# Minibinder design against an ArnR1-like winged helix-turn-helix domain-containing protein

The target is an ArnR1-like winged helix-turn-helix domain-containing protein from Candidatus Bathyarchaeota.

Target sequence: MTSNSIGMAKFNSHELQFALLKHEKNQIKGQRRGRLDIIAEILLFCEQQKTKTSIMYNTNLNYGQLKVHMDSLISQGLLVKKQNKYLTTDKGYRFLELFAQLNDLLDKY

Starting binder sequence: MLDKIKELLKTLSKDQLVKFGKALFAFFDDDADAEDFDLEAFKSIDDAIDFLAKQALREAKYQGISDEDLLEEIKNAAKEVKQ

Computed backbone of the complex, before any changes:
Amino acid sequence: MTSNSIGMAKFNSHELQFALLKHEKNQIKGQRRGRLDIIAEILLFCEQQKTKTSIMYNTNLNYGQLKVHMDSLISQGLLVKKQNKYLTTDKGYRFLELFAQLNDLLDKY
Amino acid sequence: MLDKIKELLKTLSKDQLVKFGKALFAFFDDDADAEDFDLEAFKSIDDAIDFLAKQALREAKYQGISDEDLLEEIKNAAKEVKQ
């Protein structure tokens, strides 16, 4: 099978938000969040600059859990720290697009 | 122990709570950026107090810090911010 880049179809922001919100609603059933789910929550929340306090509060993570994820996301270039606030990078948005596509494939049936 | 920590934090002013939050996270993280505790992230002061008390207990358990050592640090930090 030849590898084709069929063009850079952008996953529109509306579909991304809807898919991620649907996934978050399923989390209310008490199911444990996976690592990728936590990463997506952080990256989506940080579409606008956020403090570490607000990220911690929004994700319901303790300090140590958040630190592990934040250090990893910054090291991998998915998140950037500027003046004690955190912002999702272009690479972070790419992750969110792929994550939303995976969820769409899994959640349809 | 949660109620004990919360009652102690209720004695702090808003400015003291901000300083306390910063000191608490610096205690948990030797390499911490000394970020200010963002009190505006919460709907109320009671929510912020509840959050800090729960964070203290959850993080101490995560790091293997005894209840005794945690309480000592909380009392020291509270005393320091009141000065």

All structures and outcomes here are computed predictions rather than measurements.

## The binder's loop and flanking helices

Due to F25Q+E35R+F51W, the predicted interaction is greatly undermined relative to the starting design, the initial reference. In binder helix 2, Q25 touches target Y63 but loses the phenylalanine's contact with M56. In the loop, R35 gives up the glutamate's salt bridges to target K52 and K81 and its hydrogen bond to Y86. W51, in helix 3, still rests on target M56 and Y57. Lost nonpolar packing and a charge reversal near lysines are both plausible causes.

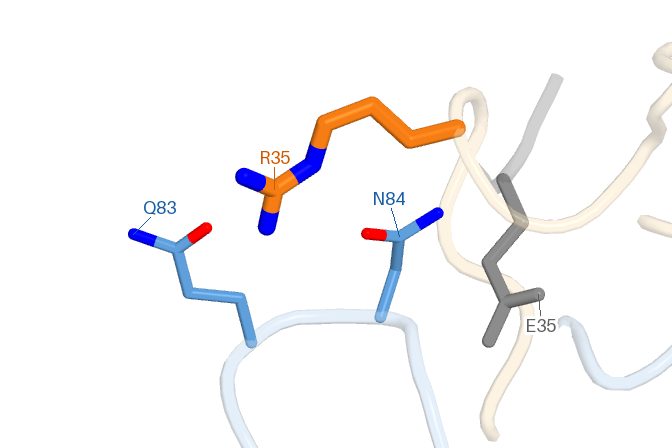
E35R near target Q83 and N84, with the old binder laid onto the new pose, the old side chain gray, the new one orange and target residues blue. Only one of the repeated predictions is pictured each time, with dashes for its possible hydrogen bonds; only those that persist from model to model count as bonds in the text.

The F37Y mutant is predicted to bind far more weakly than the reference. Loop residue F37 packs against target T53, whereas the tyrosine makes a backbone hydrogen bond there instead. Binder E35 also loses its links to target K52, K81 and Y86, suggesting that the added hydroxyl rearranges the loop.

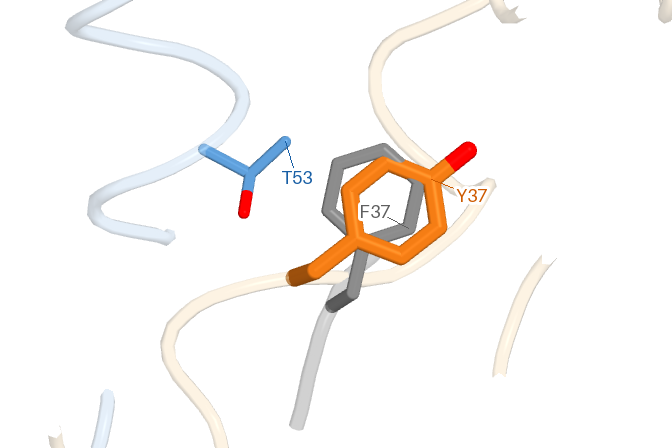
F37Y with target T53.

Against the target, R58E makes for a better predicted binder, and it becomes the reference. In helix 3, R58 hydrogen-bonds to target N60 and leans on N62, while the glutamate only grazes N62. The loop shifts too: binder D36 takes over from E35 in pairing with target K52, and E35 trades K81 and Y86 for a backbone hydrogen bond to N84. The local contacts do not explain the gain, though extra negative charge may suit this lysine-bearing face.

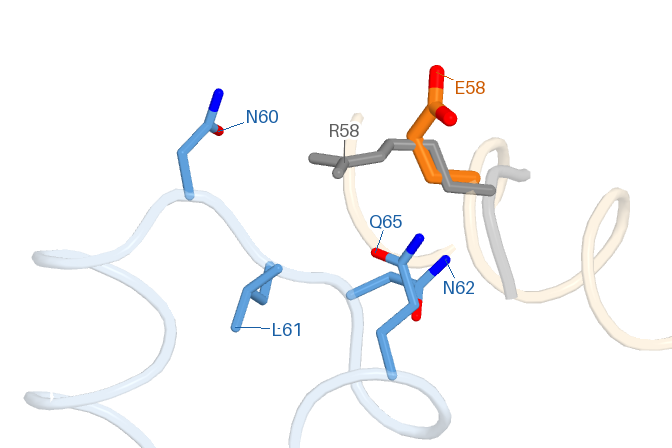
R58E with target N60, L61, N62 and Q65.

Predicted affinity after D33E+D36Q+Q55Y is sharply reduced, and the mutant has no reliable binding pose. In the reference, loop residue D33 pairs with target K81, D36 pairs with K52 and K81, and helix 3 residue Q55 hydrogen-bonds to the backbone of target L61 and Y63. Lengthening one acid, neutralizing another and replacing an amide with a bulky ring could each contribute.

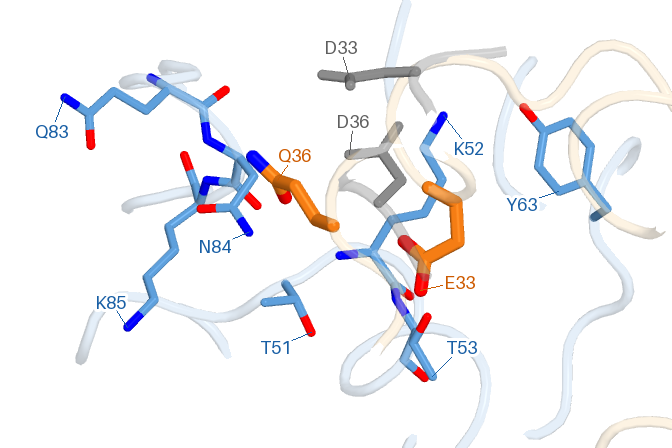
D36Q and D33E, with the mutant laid onto the earlier design's pose, beside target T51, K52, T53, Y63, Q83, N84 and K85.

## Helix 3 and the target's N60–G64 segment

The F25M+E58R+E59S mutant's predicted affinity decreases greatly. R58 recovers its hydrogen bonds to target N60, but M25 misses target M56. S59 keeps the glutamate's hydrogen bond to the backbone of target Y63 and loses the one to G64. Binder D29 also lets go of Y63, so the changes extend around that tyrosine without singling out one substitution.

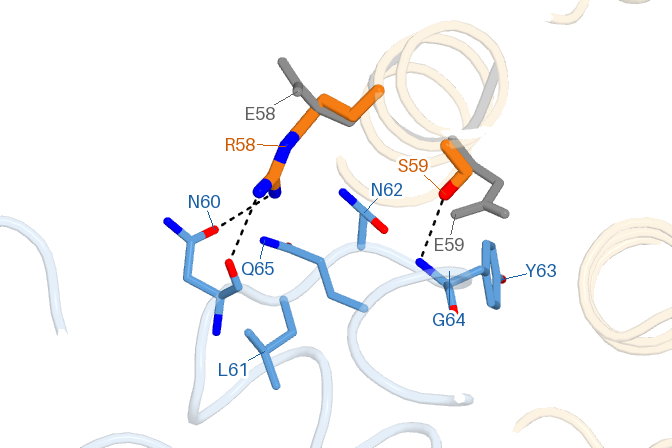
E59S and E58R with target N60, L61, N62, Y63, G64 and Q65.

With E59S alone, the modelled interaction is severely undermined, leaving no dependable pose. E59 lies against target Y63 and accepts hydrogen bonds from the backbone of Y63 and G64. A carboxylate suits exposed amide groups at the start of a target helix, and serine probably lacks the reach and charge to replace it.

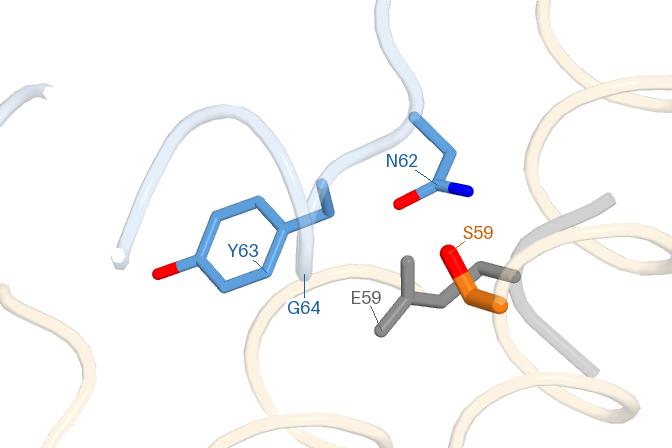
E59S with target N62, Y63 and G64.

Next to the reference, L57V+E58R+E59S is expected to bind far more weakly, again without a trustworthy pose. Binder L57 has no stable contact with the target. E59S is damaging by itself, and these neighboring substitutions do not rescue it.

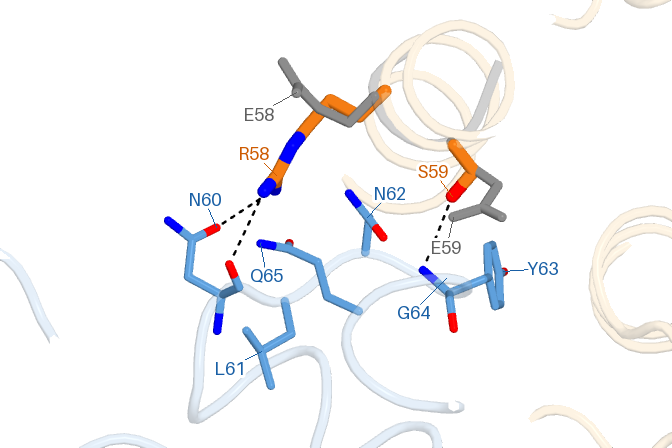
E59S and E58R with target N60, L61, N62, Y63, G64 and Q65.

## The acidic loop and target K52 and K81

D33N+E35L+E58D makes for a much worse predicted binder, with no convincing placement on the target. N33 lacks the charge that pairs with target K81, L35 puts a nonpolar side chain beside target N84, and D58 shortens a residue that hardly meets the target. Removing negative charge from the loop is a plausible but unisolated cause.

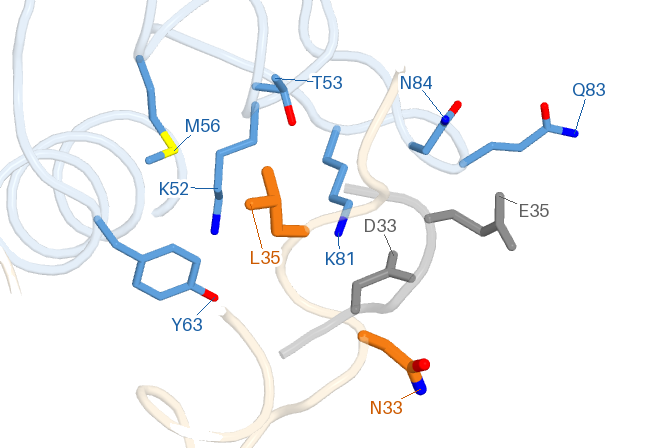
E35L and D33N, with the mutant laid onto the earlier design's pose, beside target K52, T53, M56, Y63, K81, Q83 and N84.

Predicted affinity after D36E is reduced. D36 forms salt bridges with target K52 and K81 and backbone hydrogen bonds with T53, whereas E36 merely brushes T53 and N84. Binder E35 loses target N84 as well. Since the charge is unchanged, aspartate's shorter reach appears to matter.

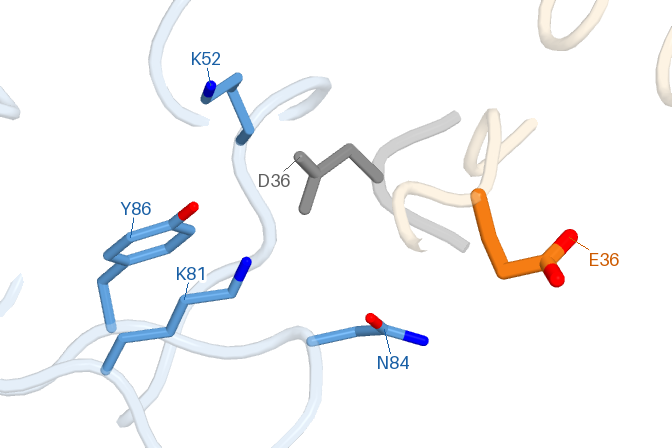
D36E with target K52, K81, N84 and Y86.

## Helix 2 and target M56 and Y63

The F25M mutant's predicted affinity decreases steeply, and its pose is unresolved. F25 packs against both target M56 and Y63. Methionine is also nonpolar, but its flexible chain probably cannot stand in for a broad, flat ring.

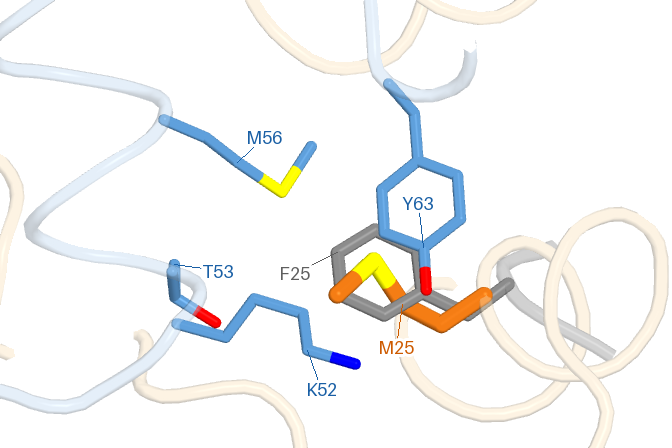
F25M with target K52, T53, M56 and Y63.

Due to F25W+E35Y+Q55E, the computed interaction is greatly undermined, and no credible pose emerges. W25 enlarges the ring at target M56 and Y63, while Y35 removes a loop acid near target N84. E55 cannot donate hydrogen bonds to the target backbone as glutamine can. Any of these could be responsible.

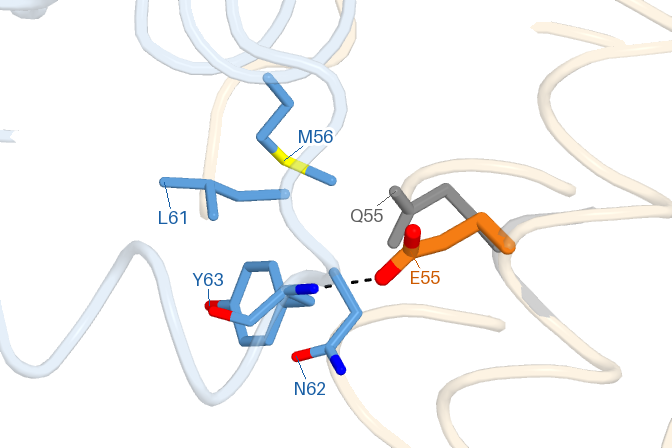
Q55E with target M56, L61, N62 and Y63.

## The periphery of the interface

The D30P+A34P+N76K mutant is predicted to bind more tightly than the reference and replaces it. Neither the loop positions 30 and 34 nor position 76 in helix 4 makes steady target contact, before or after. The prolines may stiffen the loop in a useful shape, but the contacts offer no explanation and no substitution is isolated.

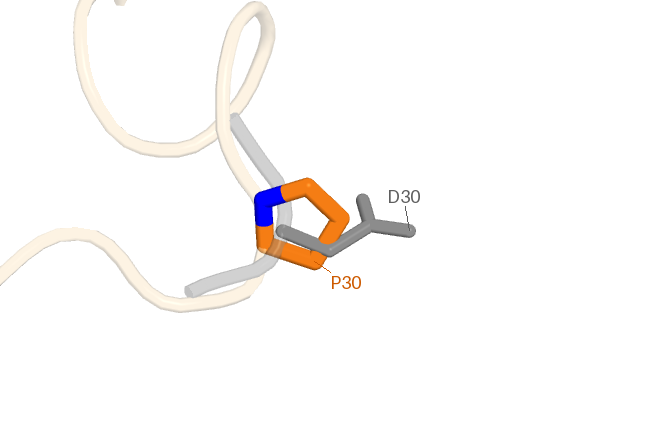
D30P, with no target residue close enough to be drawn.

Against the target, K61A makes for an essentially unchanged predicted binder, so the reference stays. Neither lysine nor alanine at this helix 3 position engages the target consistently, which fits the neutral result.

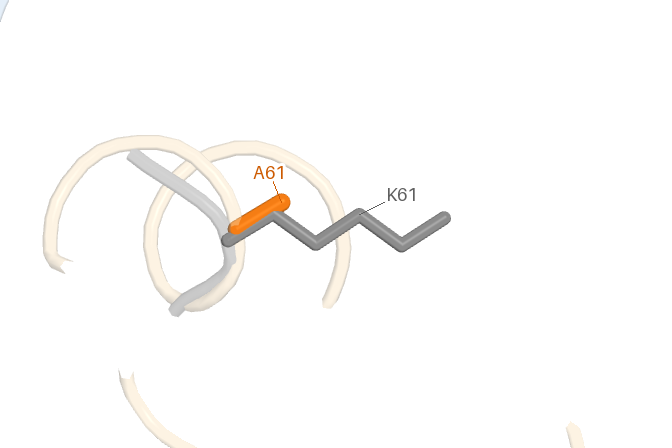
K61A, with no target residue close enough to be drawn.

## The face from target T53 to G64

Predicted affinity after A41I+E59S+A77L is greatly reduced. In the loop, I41 keeps alanine's contacts with target T53 and S54 and also reaches Y57. S59 loses the hydrogen bond to target G64 and the packing against Y63, while position 77 in helix 4 stays out of the interface. Given its earlier effect alone, E59S is the likeliest cause.

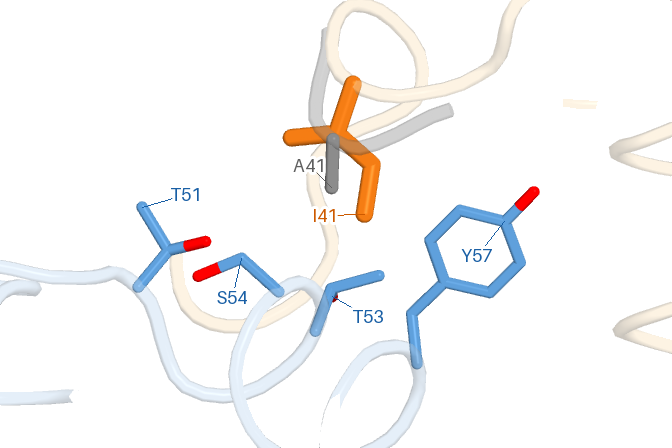
A41I with target T51, T53, S54 and Y57.

On the proline-containing reference, the F25M mutant's predicted affinity again decreases greatly. This time there is a pose to inspect: M25 touches target Y63 but not M56, and binder D29 loses its hold on Y63 and its packing against K67. The phenyl ring may therefore help position neighboring contacts as well as make its own.

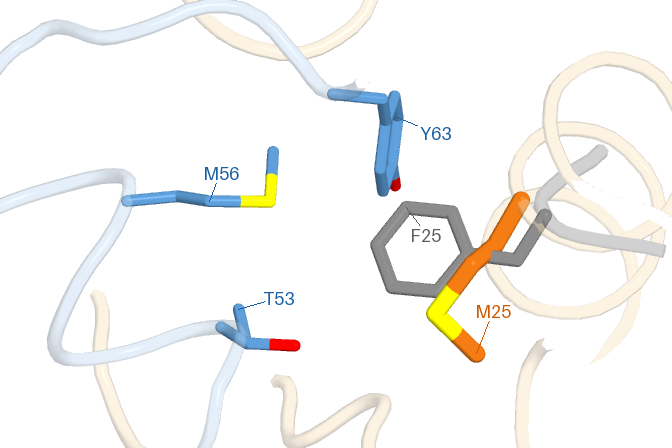
F25M with target T53, M56 and Y63.

Due to V18D+A41I+K61A, the predicted interaction is reinforced, and this mutant becomes the reference. I41 again extends to target Y57, and binder F51 gains contact with target T53. Position 18 in helix 2 and position 61 make no lasting target contact. K61A alone is neutral, and fuller nonpolar packing by I41 is a reasonable explanation, but a contribution from V18D cannot be excluded.

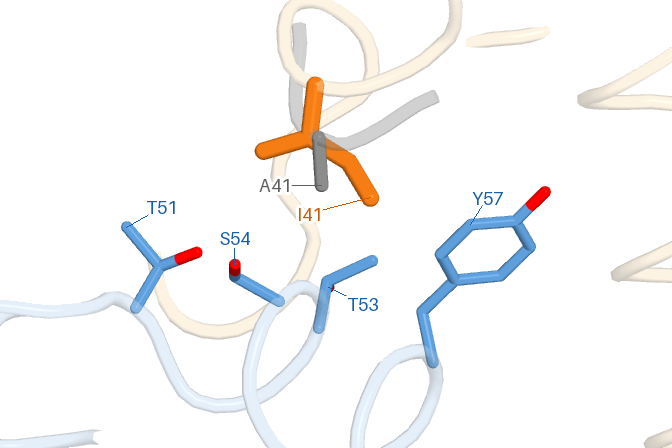
A41I with target T51, T53, S54 and Y57.

Compared with this reference, E59M is predicted to bind far more weakly. Methionine still lies against target Y63 but loses the hydrogen bonds to the backbone of Y63 and G64. Binder F25 also loses target Y63, and D33 its salt bridge to target K81. Together with E59S, this suggests that the site needs both glutamate's length and its carboxylate.

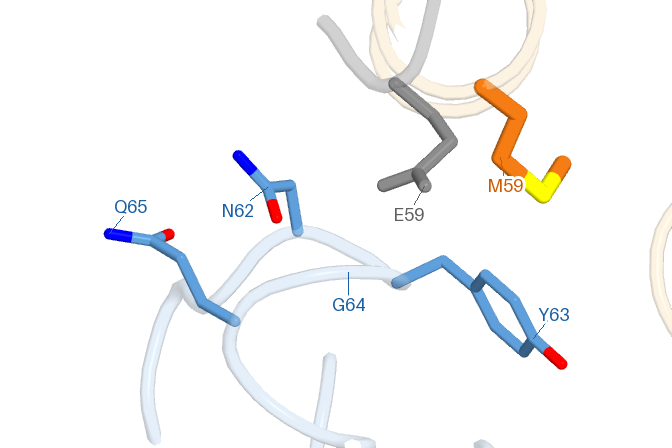
E59M with target N62, Y63, G64 and Q65.

## What the target wants from a binder

The best design carries V18D+D30P+A34P+A41I+R58E+K61A+N76K. It is predicted to bind far better than the starting design, with a confidently modelled interface.

Final binder sequence: MLDKIKELLKTLSKDQLDKFGKALFAFFDPDADPEDFDLEIFKSIDDAIDFLAKQALEEAAYQGISDEDLLEEIKKAAKEVKQ

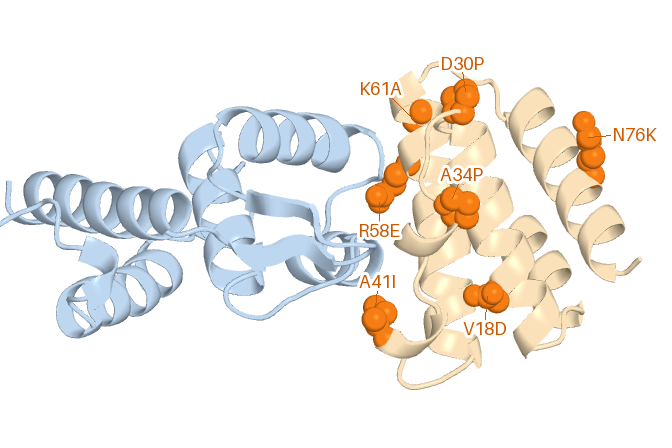
The final complex, with the target pale blue, the binder pale orange and side chains that differ from the start as orange spheres.

The predictions favor nonpolar packing across target T53, M56, Y57 and Y63. Binder F25 bridges M56 and Y63, F37 sits on T53, and I41, F42 and F51 cover T53 and Y57. Single substitutions support phenylalanine at 25 and 37, whereas the benefit of isoleucine at 41 is seen only in combination.

They also favor precisely placed acids: binder E59 at the backbone of target Y63 and G64, and D36 between target K52 and K81. Binder D29 and D33 add salt bridges to target K67 and K81, and Q55 offers an amide to the backbone of target L61 and Y63, though none of these is tested alone. Glutamate is preferred to arginine at binder position 58 despite making less contact. The loop prolines are worth retaining as part of the combination that introduced them.

The predictions argue against methionine at binder position 25, tyrosine at 37, glutamate at 36, and serine or methionine at 59. Removing loop acids, especially those facing the target's lysines, also looks risky. At these positions, even chemically conservative substitutions can be costly in the modelled complex.